An arginine on one of the target's helices, flanked by a histidine and another arginine, marked one end of a site that ran across an alanine-rich stretch to a cluster of polar and charged residues. The target was a CHAD domain-containing protein from Methylobacterium, possibly a single domain of it, and the binder was a nanobody. All structures and outcomes here were computed, and none was confirmed by experiment.

Target sequence: MEDFKADLRRQMREIDIATGAAADACLPGLLRRLKHHQNRIAHSGLPLLKLYRTWRIHRLSAAVAEARWHVEQGRLARMGGLAGRR

Starting nanobody: QVQLVESGGGLVQAGGTLKLSCAASGSISNIQLMAWYRQAPGKQRELVASILRDGGTEYADSVKGRFTISKDNAENTLYLRMNSLKPEDTAVYYCKALKSGYYGLEPYWGQGTQVTVSS

Structure prediction before any mutation:
């Protein structure tokens, strides 16, 4: 019984570590794409192009936030502090 | 997108060895992580082992020292070598890939391969 609960907690920590590492690898690309659209929106003279870039910026900002959250969960899981919270 | 096909499952006696393969095809250049999961009847799917693009590995405590994950980058094939198999290793084994998409990580799963370990 106790071994089963401990095994579940270990499994959650391992998932958080693996996902955090993958998100960390993904993050530089997300940031480059976000910066690209942020830099270009000021020079977008066409209204539809401005709407497109605004939408891309919102989507990419959300993706960056999610990736950073996964990175932090992996960091915490490696430290042993929050591995079982889920 | 990404297709994952597992093979190598089967029936094996306790103490035996088995090697699982997962062939990845399609748009595979941005895969950041591949992993093996397993699901026994009546249980939740659990992580068995993972390997990052850079080669870093993680293992579930229940399989450390017995299982080895590896990847052949030339063939885009993920492996799981399972030694010292136990009846509790009986499960459907699934391959997973996490690919970097434009808006973050995209998960892909195989259809699974059955591993049965008899006493």
């Amino acid at each position: 019984m106790e071994d089963f609960k401990a095994d579940l907690r270990r499994q959650m920590r391992e998932i958080d570590i693996a996902t955090g590492a993958a998100a960390d690898a993904c993050l530089p690309g997300l940031l480059r794409r976000l910066k690209h659209h942020q830099n270009r929106i000021a020079h977008s003279g066409l209204p539809l192009l401005k709407l497109y870039r605004t939408w891309r910026i919102h989507r990419l900002s959300a993706a960056v936030a999610e990736a950073r959250w996964h990175v932090e969960q992996g960091r915490l899981a490696r430290m042993g502090g929050l591995a079982g919270r889920r | 997108q990404v297709q994952l096909v597992e093979s190598g499952g089967g029936l094996v006696q306790a103490g035996g060895t088995l090697k699982l393969s997962c062939a990845a095809s399609g748009s595979i250049s941005n895969i950041q992580l591949m992993a093996w999961y397993r699901q026994a009847p009546g249980k939740q799917r659990e992580l068995v082992a993972s390997i990052l693009r850079d080669g870093g590995t993680e293992y579930a405590d229940s399989v450390k020292g017995r299982f080895t994950i590896s990847k052949d980058n030339a063939e885009n094939t993920l492996y799981l070598r399972m030694n010292s198999l136990k009846p509790e290793d009986t499960a459907v084994y699934y391959c997973k890939a996490l690919k970097s998409g434009y808006y973050g990580l995209e998960p892909y799963w195989g259809q699974g391969t059955q591993v049965t370990v008899s006493s």

In the starting model, the binder's CDR3 loop met that arginine, Arg33, together with target His37 and Arg56. CDR1 lay over the alanines, CDR2 met target Ile17 and Ala21, and the framework reached toward target Arg10 and Gln11. Every mutation was made in the binder and judged against the best design so far.

## Trial 1: Tyr102 to phenylalanine

The mutation p.Tyr102Phe ranked lower and was dropped. In CDR3, Tyr102 had rested against target Arg33, Arg56 and Leu60, hydrogen bonding to His37 and Arg56 and making a backbone hydrogen bond with Arg33. Phenylalanine kept the ring, yet the model found no reliable placement for the variant, suggesting that the hydroxyl helped anchor the loop.

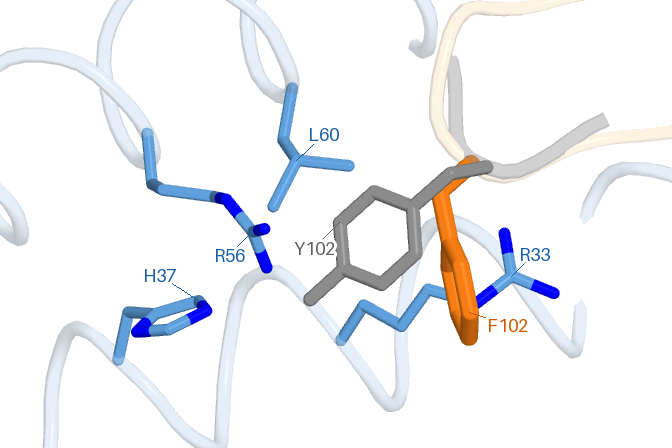
The p.Tyr102Phe variant laid onto the earlier pose, with the old side chain gray, the new one orange and target Arg33, His37, Arg56 and Leu60 blue. The close-ups each come from a single predicted structure, whose polar contacts are dashed; some don't hold up in repeat predictions, and the text doesn't count them.

## Trial 2: Pro107 to serine

The predicted effect of p.Pro107Ser was positive, and it was carried forward. Neither residue at this CDR3 position touched the target consistently, so contacts did not explain the gain. Removing proline's backbone constraint may have let the loop settle differently.

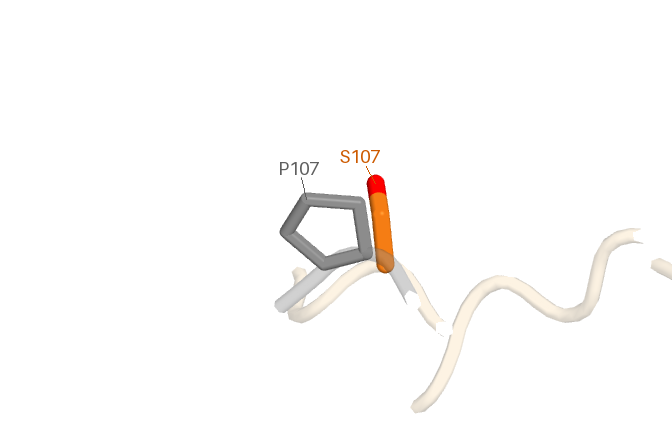
The site of p.Pro107Ser, with no target residue near enough to draw.

## Trial 3: Ser100 and Tyr102

The pair p.Ser100Glu/p.Tyr102Asn was far inferior by the score. Ser100 in CDR3 had lain against target Cys26, where glutamate added bulk and charge, while asparagine removed the ring beside the target's arginines. The binding mode became uncertain, and the two effects could not be separated.

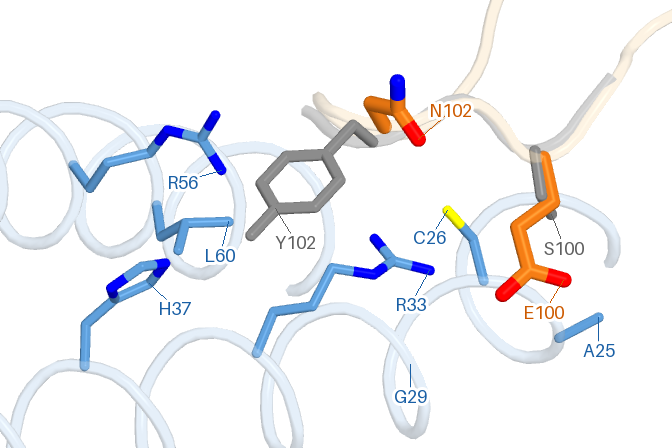
The p.Ser100Glu/p.Tyr102Asn variant on the earlier pose, near target Cys26, Arg33, His37 and Arg56.

## Trial 4: Gln32 to aspartate

With p.Gln32Asp, the nanobody was much less likely to bind, by the model. Gln32 in CDR1 had covered target Ala22 and Ala25, and the variant had no dependable pose. Those methyl groups probably offered a short carboxylate nothing in return for the water it would shed.

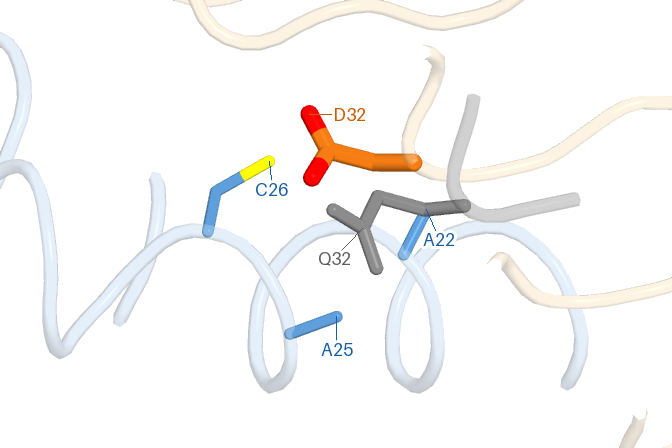
The mutation p.Gln32Asp beside target Ala22, Ala25 and Cys26.

## Trial 5: Ser100 and Leu105

Together, p.Ser100Met/p.Leu105His ranked far lower. Both original CDR3 residues had touched target Cys26, and Leu105 also met target Ala22 and Ala23. No convincing complex emerged. Crowding by methionine or the polarity of histidine could each have been responsible.

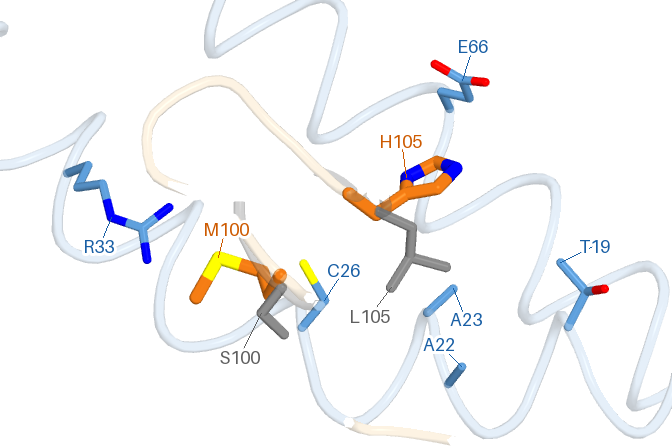
The p.Ser100Met/p.Leu105His variant on the earlier pose, near target Ala22, Ala23 and Cys26.

## Trial 6: Ser100 to isoleucine

On its own, p.Ser100Ile was expected to hurt greatly. Serine had fitted against target Cys26, whereas the isoleucine variant could not be placed with confidence. Although a nonpolar group can suit cysteine, there may have been too little room for a branched one.

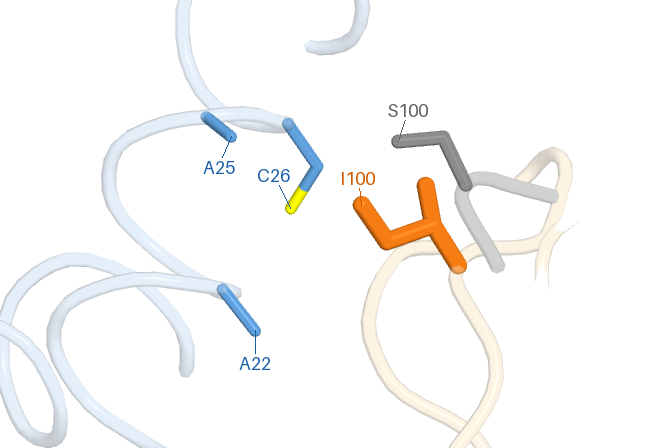
The mutation p.Ser100Ile with target Ala22, Ala25 and Cys26.

## Trial 7: Gly104 to leucine

The predicted effect of p.Gly104Leu was strongly negative. This CDR3 glycine had only grazed target Cys26 and Leu30, and with leucine the pose became unreliable. The loop may have needed either the clearance or the unusual backbone angles that glycine allows.

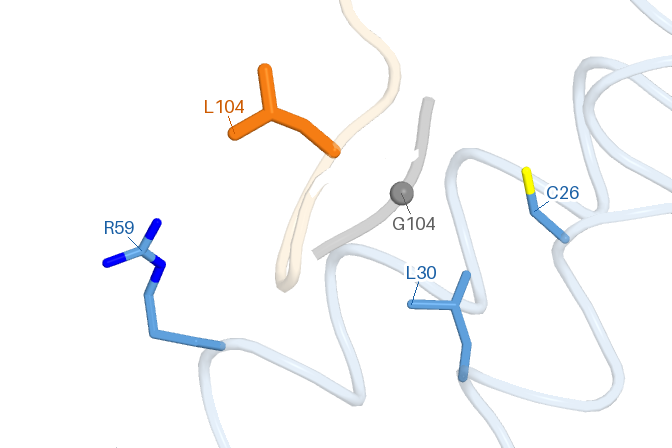
The mutation p.Gly104Leu near target Cys26, Leu30 and Arg59.

## Trial 8: Leu105 to histidine

Tested alone, p.Leu105His ranked far lower. Leucine's contacts with target Ala22, Ala23 and Cys26 gave way to an uncertain pose, plausibly because a polar ring matched this nonpolar patch poorly. Histidine thus sufficed for a loss like that of trial 5, leaving the effect of binder Met100 unknown.

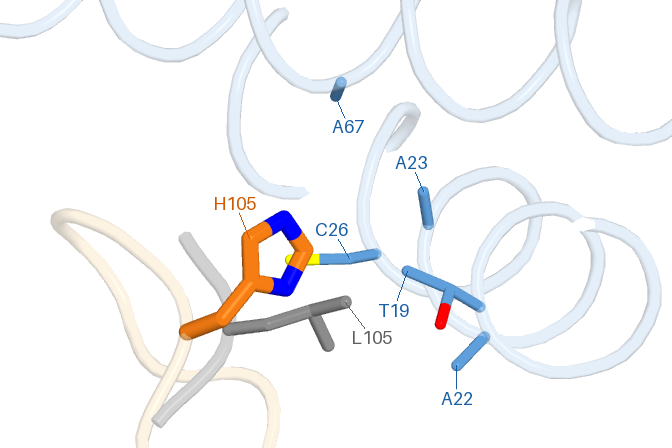
The p.Leu105His variant on the earlier pose, facing target Thr19, Ala22, Ala23 and Cys26.

## Trial 9: Tyr102 to isoleucine

By the score, p.Tyr102Ile was far inferior. No trustworthy arrangement replaced tyrosine's network with target Arg33, His37, Arg56 and Leu60. Hydrophobic bulk alone seemed a poor substitute for a flat ring with a hydrogen-bonding tip.

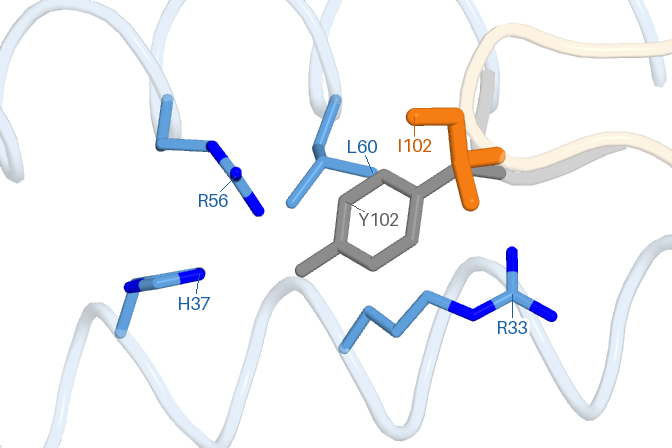
The p.Tyr102Ile variant on the earlier pose, among target Arg33, His37, Arg56 and Leu60.

## Trial 10: Glu58 to phenylalanine

The mutation p.Glu58Phe made binding much more likely, by the model, and joined Ser107 in the best design so far. In CDR2, Glu58 had touched target Ile17, whereas Phe58 lay against target Arg10, Gln11 and Glu14. The ring probably suited the carbon stems of these long polar side chains, and removing an acid near target Glu14 may have eased repulsion.

The surrounding interface shifted too. Binder Tyr37 gained contact with target Ile15, while target Gln11 gained contact with binder Ala60 and a backbone hydrogen bond with binder Leu47. Binder Leu52 left target Ala21, and binder Asp61 no longer sat near the like charge of target Glu14.

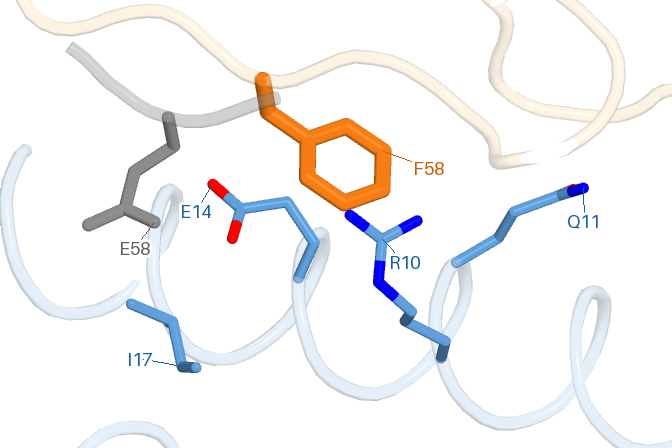
The mutation p.Glu58Phe with target Arg10, Gln11, Glu14 and Ile17.

## Trial 11: Tyr102 to tryptophan

The variant p.Tyr102Trp ranked far below the best design so far. It had no settled pose despite remaining aromatic. The larger indole presumably could not reproduce tyrosine's fit or its hydrogen bonds to target His37 and Arg56.

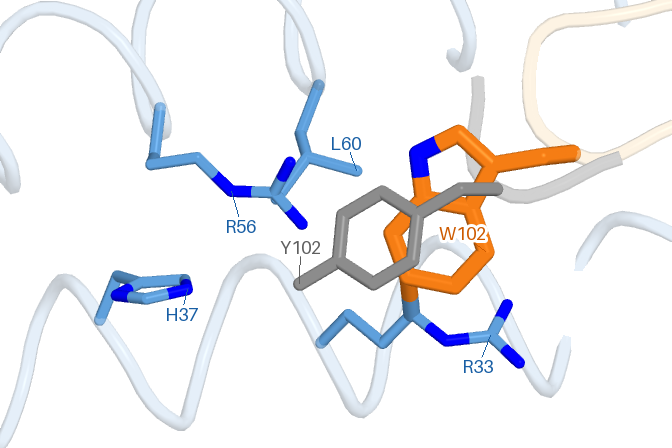
The mutation p.Tyr102Trp among target Arg33, His37, Arg56 and Leu60.

## Trial 12: Tyr102 to threonine

For p.Tyr102Thr, the predicted effect was sharply negative. Threonine retained a hydroxyl, but the complex was poorly defined. Its side chain was probably too short to reach target His37 or to span Arg33, Arg56 and Leu60 as tyrosine had.

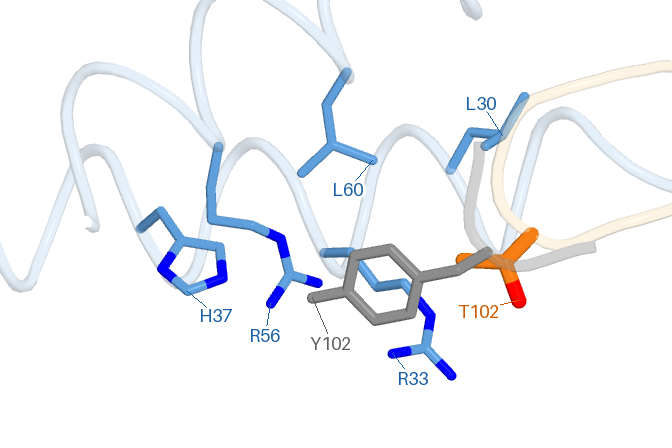
The mutation p.Tyr102Thr near target Leu30, Arg33, His37, Arg56 and Leu60.

## Trial 13: Tyr102 to glutamate

The mutation p.Tyr102Glu was expected to hurt severely. An acid might seem a natural partner for target Arg33 and Arg56, yet the model could not position this variant reliably. Opposite charge apparently did not compensate for the ring and hydroxyl.

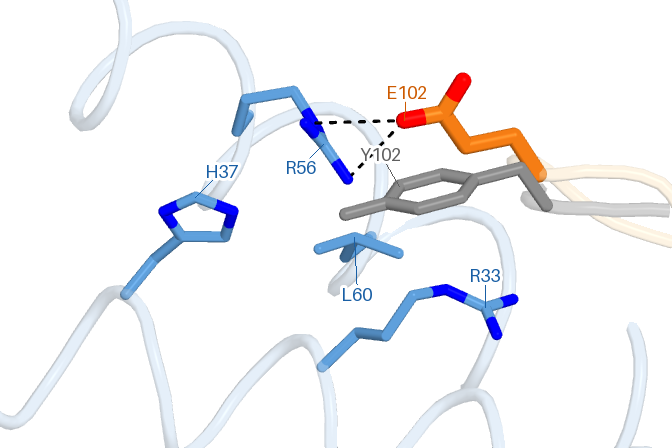
The mutation p.Tyr102Glu beside target Arg33, His37, Arg56 and Leu60.

## Trial 14: Leu33 and Ser100

The pair p.Leu33Val/p.Ser100Gly was superior by the score, and both mutations were kept. Val33 in CDR1 preserved leucine's contact with target Ala18, and Gly100 only brushed target Cys26, as serine had by this stage. That cysteine gained contact with binder Gln32 and lost it with binder Leu105. Smaller side chains may have eased the fit against the helix, though neither mutation could be credited alone.

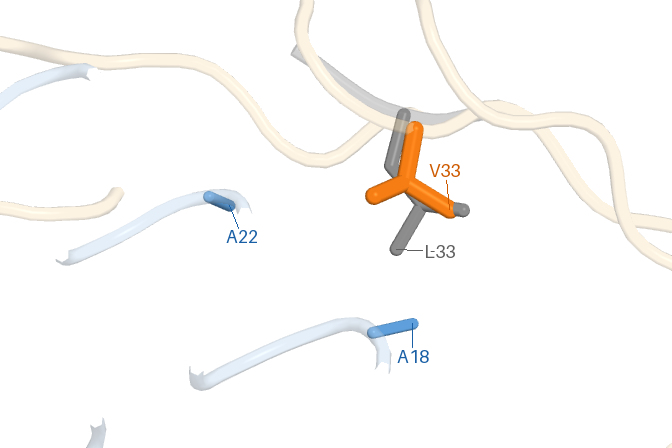
The mutation p.Leu33Val with target Ala18 and Ala22.

## Trial 15: Gly101 to arginine

With p.Gly101Arg, the design ranked far lower. Gly101 in CDR3 had made a backbone hydrogen bond with target Arg33, while arginine merely skimmed target Leu30 and Arg33. Farther away, binder Tyr37 lost target Ile15, and binder Leu47 no longer nestled against target Gln11 and Glu14. Bulk and positive charge near Arg33 may have displaced the nanobody.

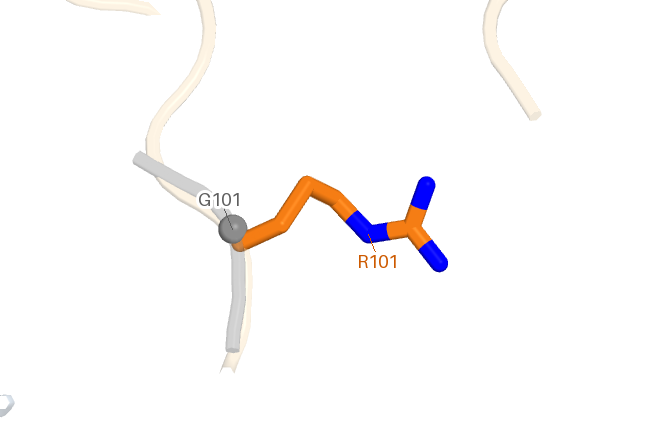
The site of p.Gly101Arg, with no target residue close enough to show.

## Trial 16: Gln32 and Phe58

The combination p.Gln32Ile/p.Phe58Glu was much less likely to bind, by the model. Ile32 kept target Ala22 but traded Cys26 for Ala25. The restored Glu58 found no lasting partner in place of target Arg10, Gln11 and Glu14, and binder Leu47 lost its hold on target Gln11, among other shifts. Trial 10 made the reversion the likelier cause, but isoleucine was never tested alone.

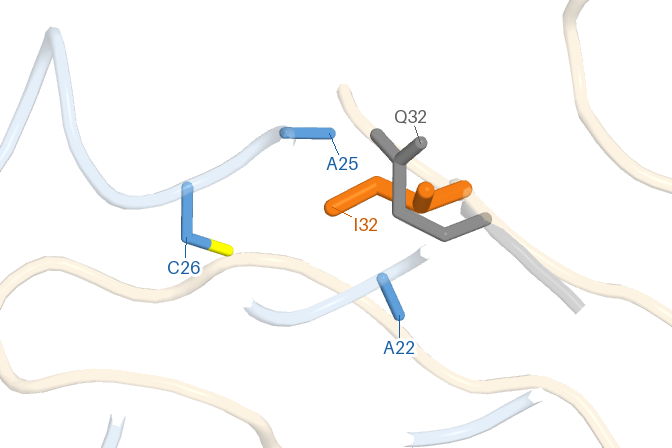
The mutation p.Gln32Ile beside target Ala22, Ala25 and Cys26.

## Trial 17: Tyr102 and Tyr103

A large negative effect was predicted for p.Tyr102Leu/p.Tyr103Trp. Leu102 kept only its contacts with target Arg33. Trp103 still lay against target Trp55, Arg56, Arg59 and Leu60 but lacked tyrosine's hydrogen bond to Arg56, and binder Gly101 lost its backbone bond with target Arg33. The depleted polar network offered a likely explanation, without showing which mutation mattered more.

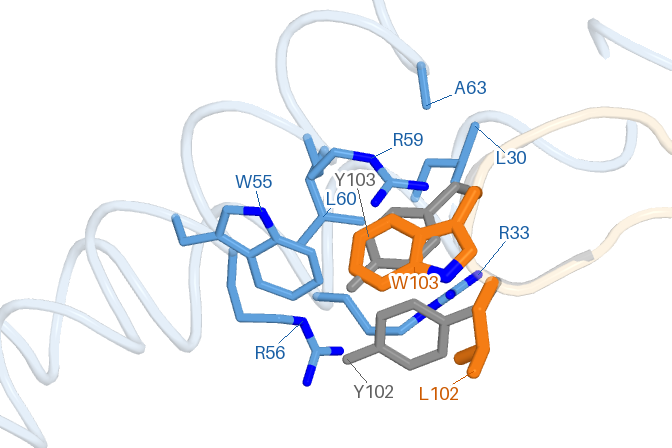
The pair p.Tyr102Leu/p.Tyr103Trp among target Arg33, Trp55, Arg56, Arg59 and Leu60.

## Trial 18: Leu98 and Leu105

The CDR3 pair p.Leu98Met/p.Leu105Phe was far inferior by the score. Met98 retained contact with target Thr19 and Ala22, while Phe105 added target Thr19 and His70 to Ala22 and Ala23. Binder Gln32 moved from target Cys26 to Ala25, and binder Leu47 stopped resting on target Gln11. The added contacts may have come at the cost of overall fit, but the cause remained unclear.

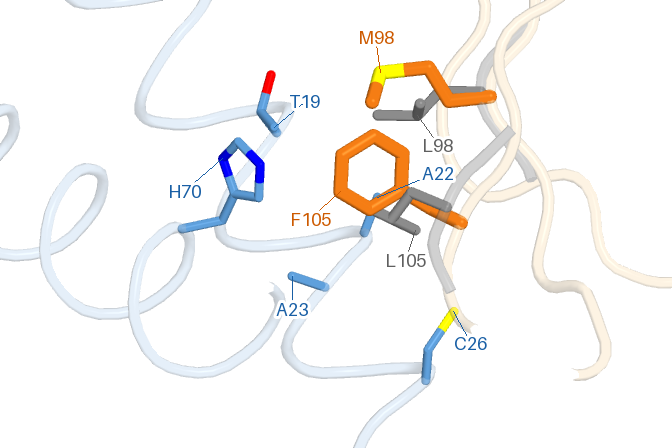
The pair p.Leu98Met/p.Leu105Phe with target Thr19, Ala22, Ala23, Cys26 and His70.

## What the predictions favored

The best design overall came from trial 14, carried p.Leu33Val/p.Glu58Phe/p.Ser100Gly/p.Pro107Ser, and ranked far higher than the start, with a confidently modelled interface.

Final nanobody: QVQLVESGGGLVQAGGTLKLSCAASGSISNIQVMAWYRQAPGKQRELVASILRDGGTFYADSVKGRFTISKDNAENTLYLRMNSLKPEDTAVYYCKALKGGYYGLESYWGQGTQVTVSS

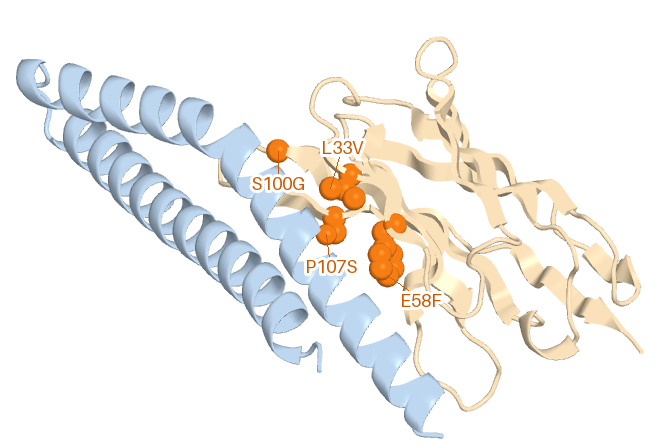
The final complex, with the target pale blue, the binder pale orange and side chains that differ from the start as orange spheres.

The predictions favored a binder that engaged the whole length of the site. At the basic end, around target Arg33, His37 and Arg56, they favored the rings and hydrogen bonds of binder Tyr102 and Tyr103. Every variant lacking Tyr102 ranked lower, whereas Tyr103 was changed only in a pair. Over the target's alanines, they favored neutral binder Gln32 and modest aliphatic side chains at binder positions 33, 98 and 105. Near target Arg10, Gln11 and Glu14, they favored aromatic Phe58 on the binder, supported by framework Leu47 and a salt bridge from binder Asp61 to target Arg10.

Within CDR3, the preferred design had glycine at 100, 101 and 104 and serine at 107. The binder changes to avoid, by the model, were bulk at those glycine positions, an acid at 32 or 58, histidine at 105 and replacement of Tyr102.